The target is a Pseudomonadota protein of the phage protein (N4 Gp49/phage Sf6 gene 66) family.

Target sequence: MSTNEQQLEKSLQDLKPTAPRLTPADIDKVIVGEAYHRFPGTTLTVCALTLRNGFTATGESAAVSLENFNEEMGRKIARENARDKVWLLEGYLLREKLSA

Starting minibinder: GRIIPSASEDGSFEILSAEEAEEAVKEFLEEDGDDDKTVVFKVDGSDSALIDNLTDLALDRDYNVQIKRDENGDAYIEISR

Backbone model:
Amino acid sequence: MSTNEQQLEKSLQDLKPTAPRLTPADIDKVIVGEAYHRFPGTTLTVCALTLRNGFTATGESAAVSLENFNEEMGRKIARENARDKVWLLEGYLLREKLSA
Amino acid sequence: GRIIPSASEDGSFEILSAEEAEEAVKEFLEEDGDDDKTVVFKVDGSDSALIDNLTDLALDRDYNVQIKRDENGDAYIEISR
């Protein structure tokens, strides 16, 4: 973790915010399930993350070459892409909550 | 066919050790001819290396993997096609 990121987080906390904000831990707590499928004969891997409210966020990955395909990397990339969508969804929900 | 390697007498899942889980998955993947087969088992949810290895083995054989974690820190894993 870069020193600049740590300094920014400390500066934000020093402002004593009273409104909720998202952290990486908050996102991980929302995820209650994960499922994976790789389409046979391809390098296309799909991850589906199930959220606490039952909603599903998906992500995918595909390698350029079957020769260099790695199941572990395909899984990890698909999961990260799905998790990016969870960040977007949770950010929207937080904005909606604050606008009430 | 649904396979549950360690169902207890009261219908709950007992946690498989890493060795037991690896053996169950490898045996499941070696059986041919039943595209409807499913295996479901429970492991220590904190054993990320085990869960990742089992997931990658199943994906390499064109199986789907579902992982659900409960509040007790256990991971339920389902492998199917």

All structures and binding effects described here are computed predictions, and however reasonable they look, none has been measured.

The first variant, D56E with V65R, is a much poorer predicted binder than the starting design, which serves as the initial reference. In the reference, D56 on the binder's second helix forms a salt bridge with target R75, and V65 on its second strand pairs backbone to backbone with target Y36. The variant has no reliable placement on the target, so the damage cannot be traced to either edit.

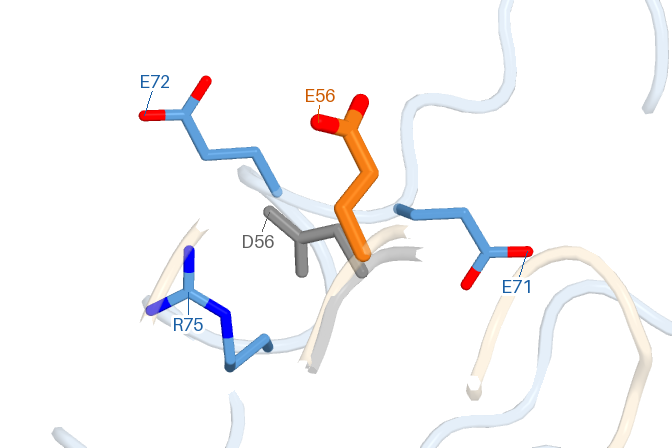
D56E laid onto the reference pose near target E71, E72 and R75, with the old side chain gray, the new one orange and target residues blue. Dashes in these pictures mark polar contacts in a single prediction; the text follows the consensus of the predictions, so the two can differ.

Combining D62F with I67Y also gives a much poorer predicted binder. Binder loop residue D62 forms a salt bridge with target R38 and rests against P40, while I67 on the second strand meets target E34 through both backbone and side chain. Phenylalanine cannot keep the salt bridge, and tyrosine needs more room than isoleucine, but without a dependable pose these remain possible causes only.

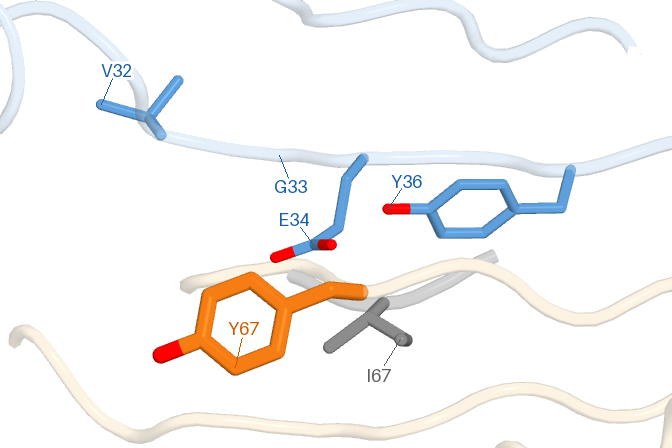
I67Y superimposed on the reference pose, beside target V32, G33, E34 and Y36.

With L59S and I67M, the design is again a far poorer predicted binder. L59, on the binder's second helix, lies against target Y36 and H37, a nonpolar contact that a small, polar serine would be unlikely to replace. Methionine meanwhile puts a flexible chain where the branched I67 meets target E34. No convincing complex emerges, and the two effects cannot be separated.

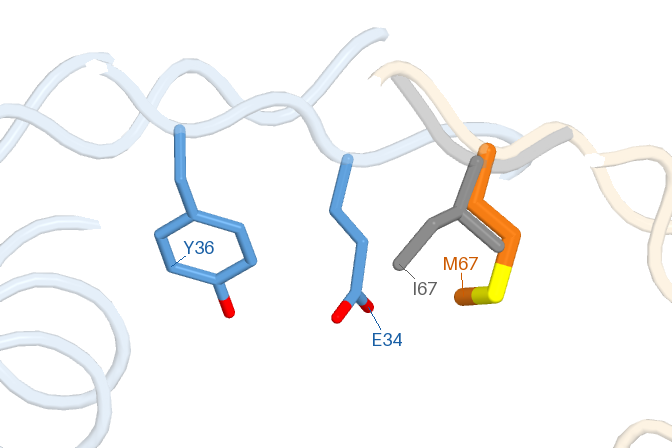
I67M with target E34 and Y36.

D60Y alone makes a better predicted binder and becomes the reference. The original aspartate, on the second helix, sits against target E71, bringing negative charges close together. Tyrosine touches the same glutamate without carrying a charge. Since the partner stays the same, relief of repulsion is a reasonable explanation for the gain.

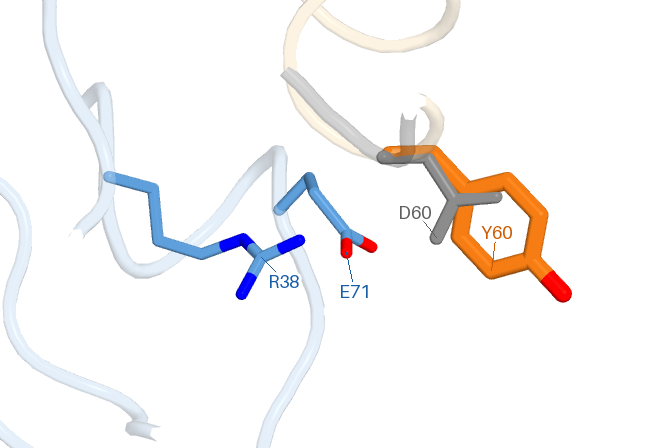
D60Y near target R38 and E71.

The R69Y variant is about as good a predicted binder as the reference, and is not carried forward. Both residues make a backbone hydrogen bond from the binder's second strand to target V32. Tyrosine also lies against target V32 and E34 and hydrogen bonds to E34, while binder T55 and D56 gain packing against target Y36 and R75, respectively. These added contacts bring no clear benefit here.

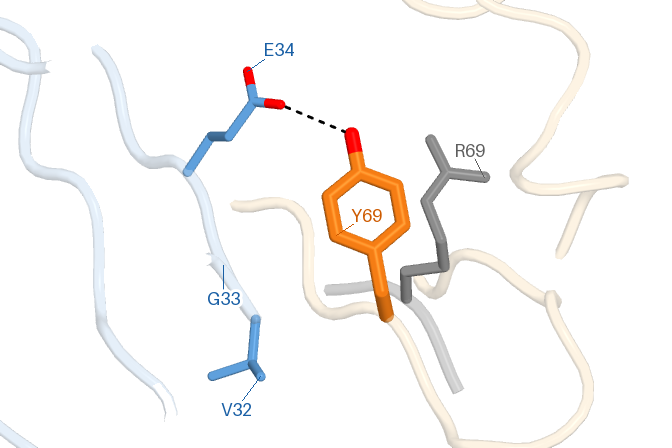
R69Y alongside target V32, G33 and E34.

D52S together with Q66Y yields a much poorer predicted binder. D52 on the second helix holds target R75 through packing and a salt bridge, and Q66 on the second strand touches target A35. Serine gives up the charge and tyrosine adds bulk along the paired strands. Either could matter, but the variant's position on the target is too uncertain to tell.

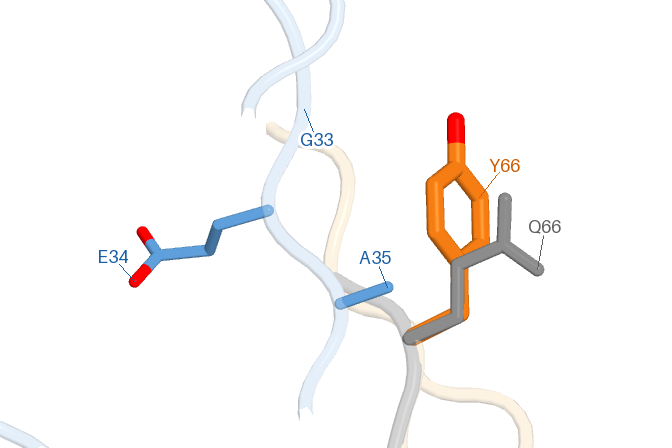
Q66Y beside target G33, E34 and A35.

The variant carrying D56S and N64Q is a poorer predicted binder. Binder S56 hydrogen bonds to target E71 and R75, but the aspartate's salt bridge to R75 is gone. On the second strand, the longer Q64 still touches target H37 yet lacks the hydrogen bond that asparagine makes. Binder L59 also loses its contacts with target H37 and R38 and meets R75 instead. The new interactions apparently do not make up for the old.

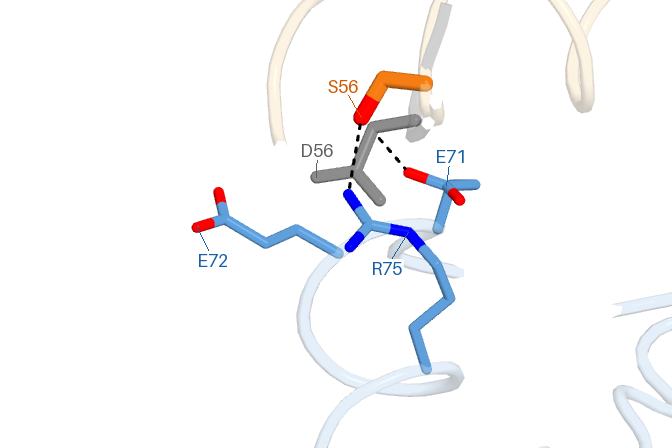
D56S among target E71, E72 and R75.

N64D with I77V produces a better predicted binder, and both edits join D60Y in the reference. Binder D64 keeps the hydrogen bond and packing with target H37, and a carboxylate may be a stronger partner for histidine than an amide is. Position 77, on the binder's third strand, has no consistent contact with the target before or after. Binder T55 gains contact with target Y36, but which edit brings the improvement is unresolved.

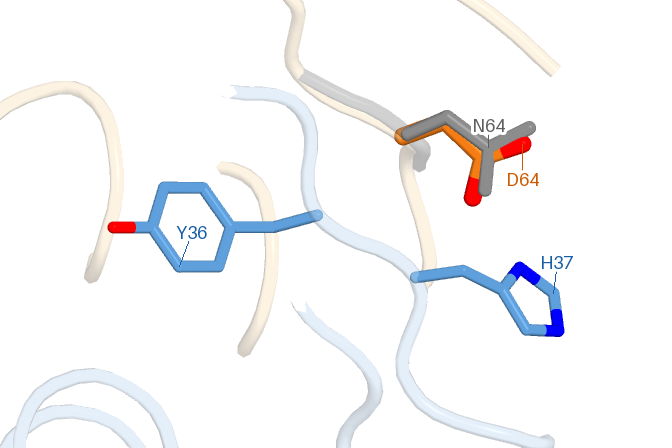
N64D next to target Y36 and H37.

Pairing L59F with D62S leaves a far poorer predicted binder. In the reference, binder L59 fits against target Y36 and E71 and makes a backbone hydrogen bond to R38, the arginine that also pairs with binder D62. The larger ring may crowd this site, and serine removes the loop's charge pairing. The variant cannot be placed with confidence, so neither explanation is confirmed.

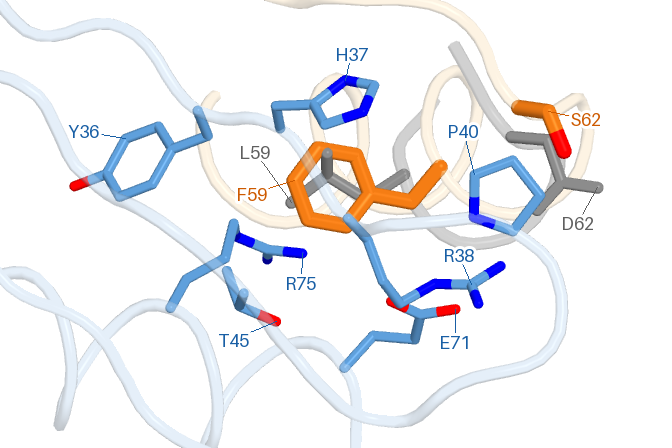
L59F and D62S with target Y36, H37, R38, P40, T45, E71 and R75.

On its own, T55Q makes a poorer predicted binder. The compact threonine on the second helix touches target Y36 and R75. Glutamine stays against R75 and adds hydrogen bonds to it and to target E34, but leaves Y36. Binder L59 loses its backbone bond to target R38, and binder D56 its contact with target E71, suggesting that the longer side chain disturbs how the helix sits.

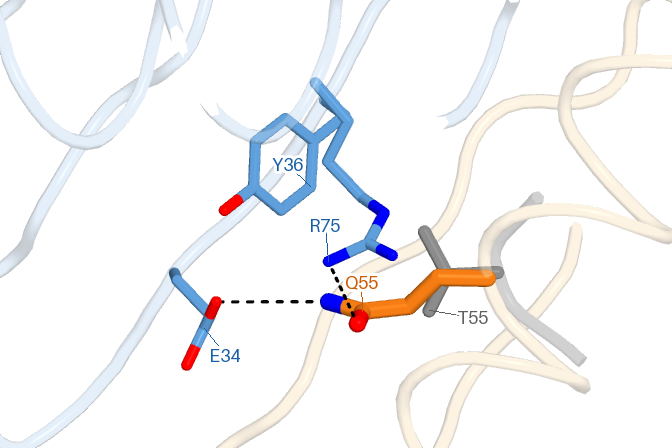
T55Q near target E34, Y36 and R75.

Y60F plus D64Y results in a much poorer predicted binder. Binder F60 only grazes target R38 and E71, whereas tyrosine rests against E71. Binder Y64 still contacts target H37 but has no hydrogen bond to it. Along the helix, T55, D56 and L59 lose contacts with target Y36, E71 and R38, respectively, so the disturbance spreads beyond the edited sites, whichever edit starts it.

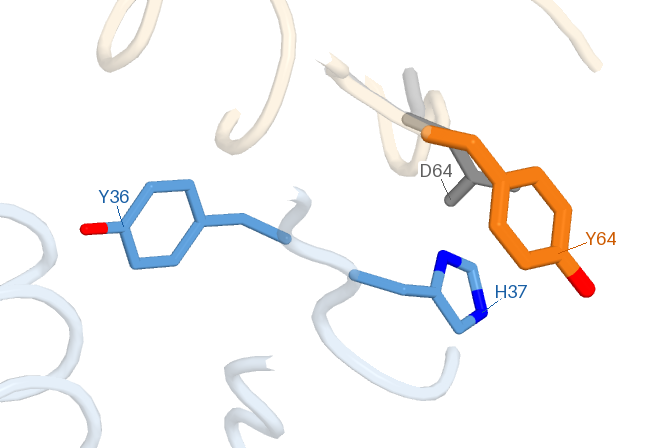
D64Y beside target Y36 and H37.

With R69Y and Y76T, the design is a better predicted binder and becomes the reference. Binder Y69 keeps the backbone bond to target V32 and exchanges arginine's salt bridge with E34 for a hydrogen bond, while its ring lies against both residues. Position 76, on the binder's third strand, makes no lasting target contact in either form. Because R69Y alone is neutral in the earlier background, the gain could come from Y76T or from a combination, perhaps involving N64D and I77V.

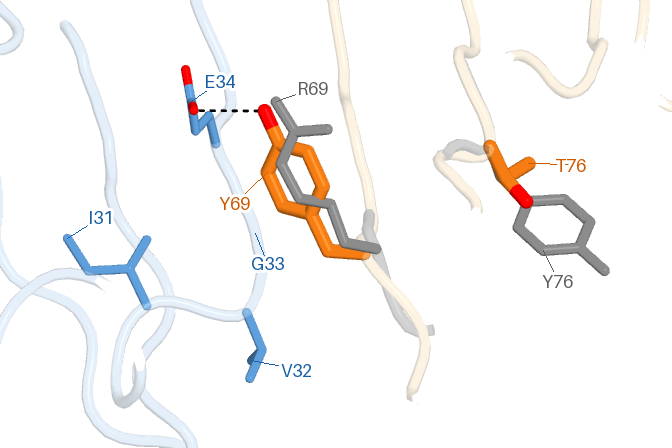
R69Y and Y76T, shown with target I31, V32, G33 and E34.

D52N and D62N together make a far poorer predicted binder. Each edit roughly preserves shape while removing a negative charge. Binder N52 still lies against target R75, with a hydrogen bond in place of the salt bridge. Binder N62 loses the salt bridge to target R38 and merely brushes R38, F39 and P40. This suggests that charge itself matters at one or both sites.

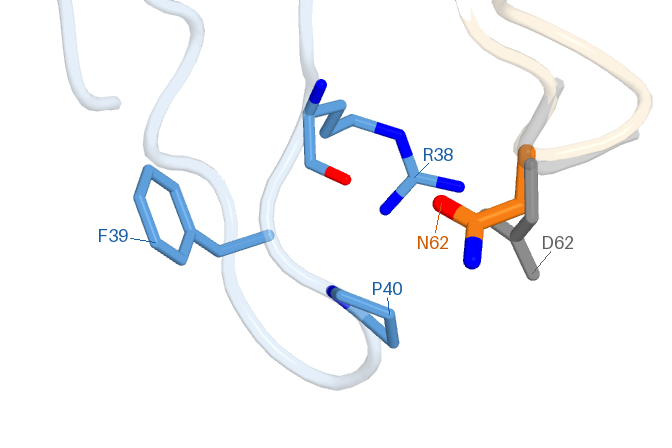
D62N near target R38, F39 and P40.

The variant with I4N and Y60A is neither a better nor a poorer predicted binder, and the reference stands. Binder position 4 lies in a loop with no regular target contact. A60 still touches target E71, and binder D56 regains contact there. That alanine is tolerated, at least alongside I4N, supports the idea that D60Y helps by removing an acid more than by adding a ring.

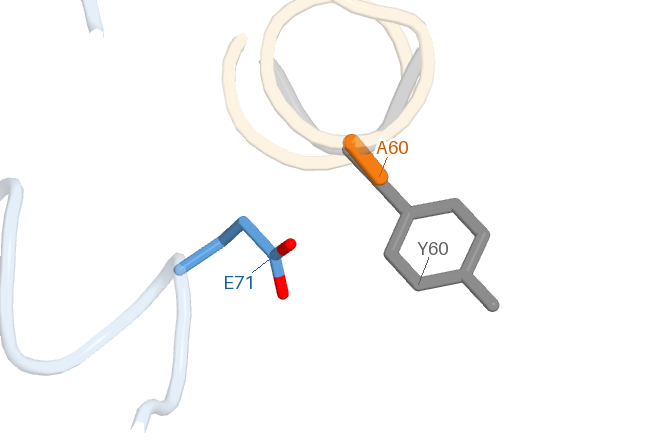
Y60A next to target E71.

E71D, an edit to the binder's own residue 71, gives a comparable predicted binder and is not kept. The glutamate in this loop has no persistent partner on the target, whereas aspartate forms a salt bridge with target R52. The contacts do not explain why this brings no gain, though salt bridges exposed to water often contribute little.

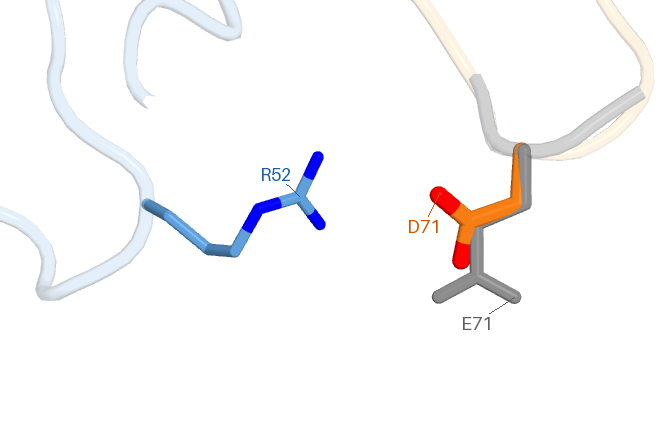
Binder E71D with target R52.

V65E turns the reference into a much poorer predicted binder. Binder V65 shares a backbone hydrogen bond with target Y36, which glutamate could in principle keep, yet no trustworthy pose results. Valine favors strand geometry and is uncharged. Together with the earlier variant containing V65R, this suggests that long, charged side chains suit the position badly, whatever their sign.

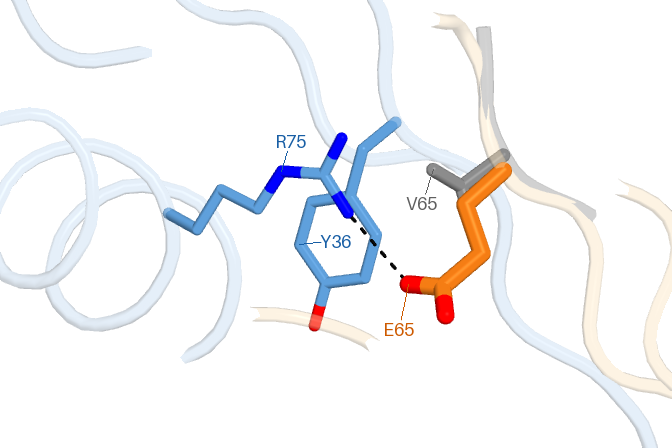
V65E near target Y36 and R75.

The Y69Q variant is a far poorer predicted binder. Glutamine keeps the backbone bond to target V32 but loses the ring's packing against V32 and E34 and the hydrogen bond to E34. Binder D56 loses packing against target R75, and new contacts from binder V65 and I67 do not compensate. Arginine serves about as well as tyrosine in the earlier comparison, so the need may be for a side chain able to engage target E34, aromatic or not.

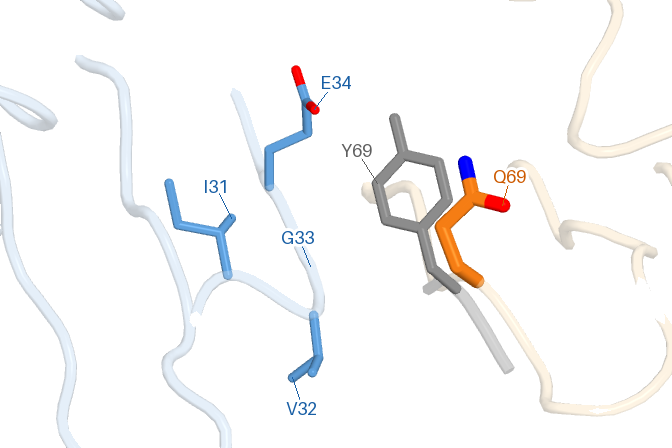
Y69Q alongside target I31, V32, G33 and E34.

The best design overall carries D60Y, N64D, R69Y, Y76T and I77V. It is a far better predicted binder than the starting design, and its interface is modelled with confidence.

Final sequence: GRIIPSASEDGSFEILSAEEAEEAVKEFLEEDGDDDKTVVFKVDGSDSALIDNLTDLALYRDYDVQIKYDENGDATVEISR

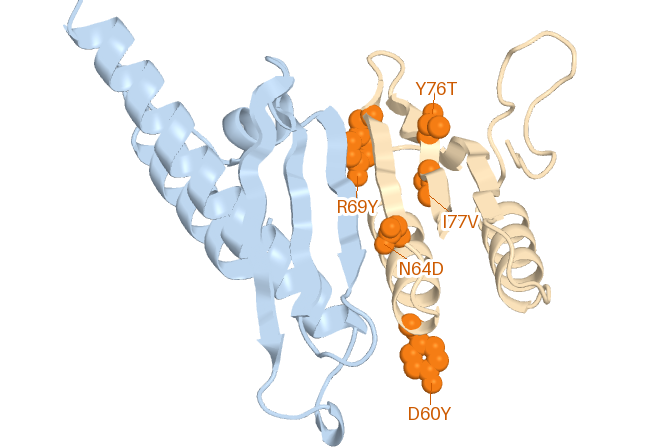
The whole final complex, with the target pale blue, the binder pale orange and the side chains that differ from the start as orange spheres.

The predictions favor a binder that pairs a strand with the target's strand, binder positions 65, 67 and 69 bonding through the backbone to target Y36, E34 and V32. Valine at 65 and isoleucine at 67 suit this arrangement, although 67 is only ever changed alongside another edit. Position 69 appears to need a side chain that can reach target E34, such as tyrosine, and position 64 a short hydrogen-bonding partner for target H37, such as aspartate.

Beside the strand, the predictions favor acids at binder 52 and 56 facing target R75 and at 62 facing target R38, with threonine at 55 and leucine at 59 against target Y36. Except for 55, that evidence comes from paired edits. Binder position 60 does better uncharged beside target E71, and seems not to need a ring. The changes to avoid are an acid at 60, a charge at 65, glutamine at 55 or 69, and neutralizing the acids that face target R38 and R75. Extra hydrogen bonds or salt bridges do not by themselves make a better predicted binder.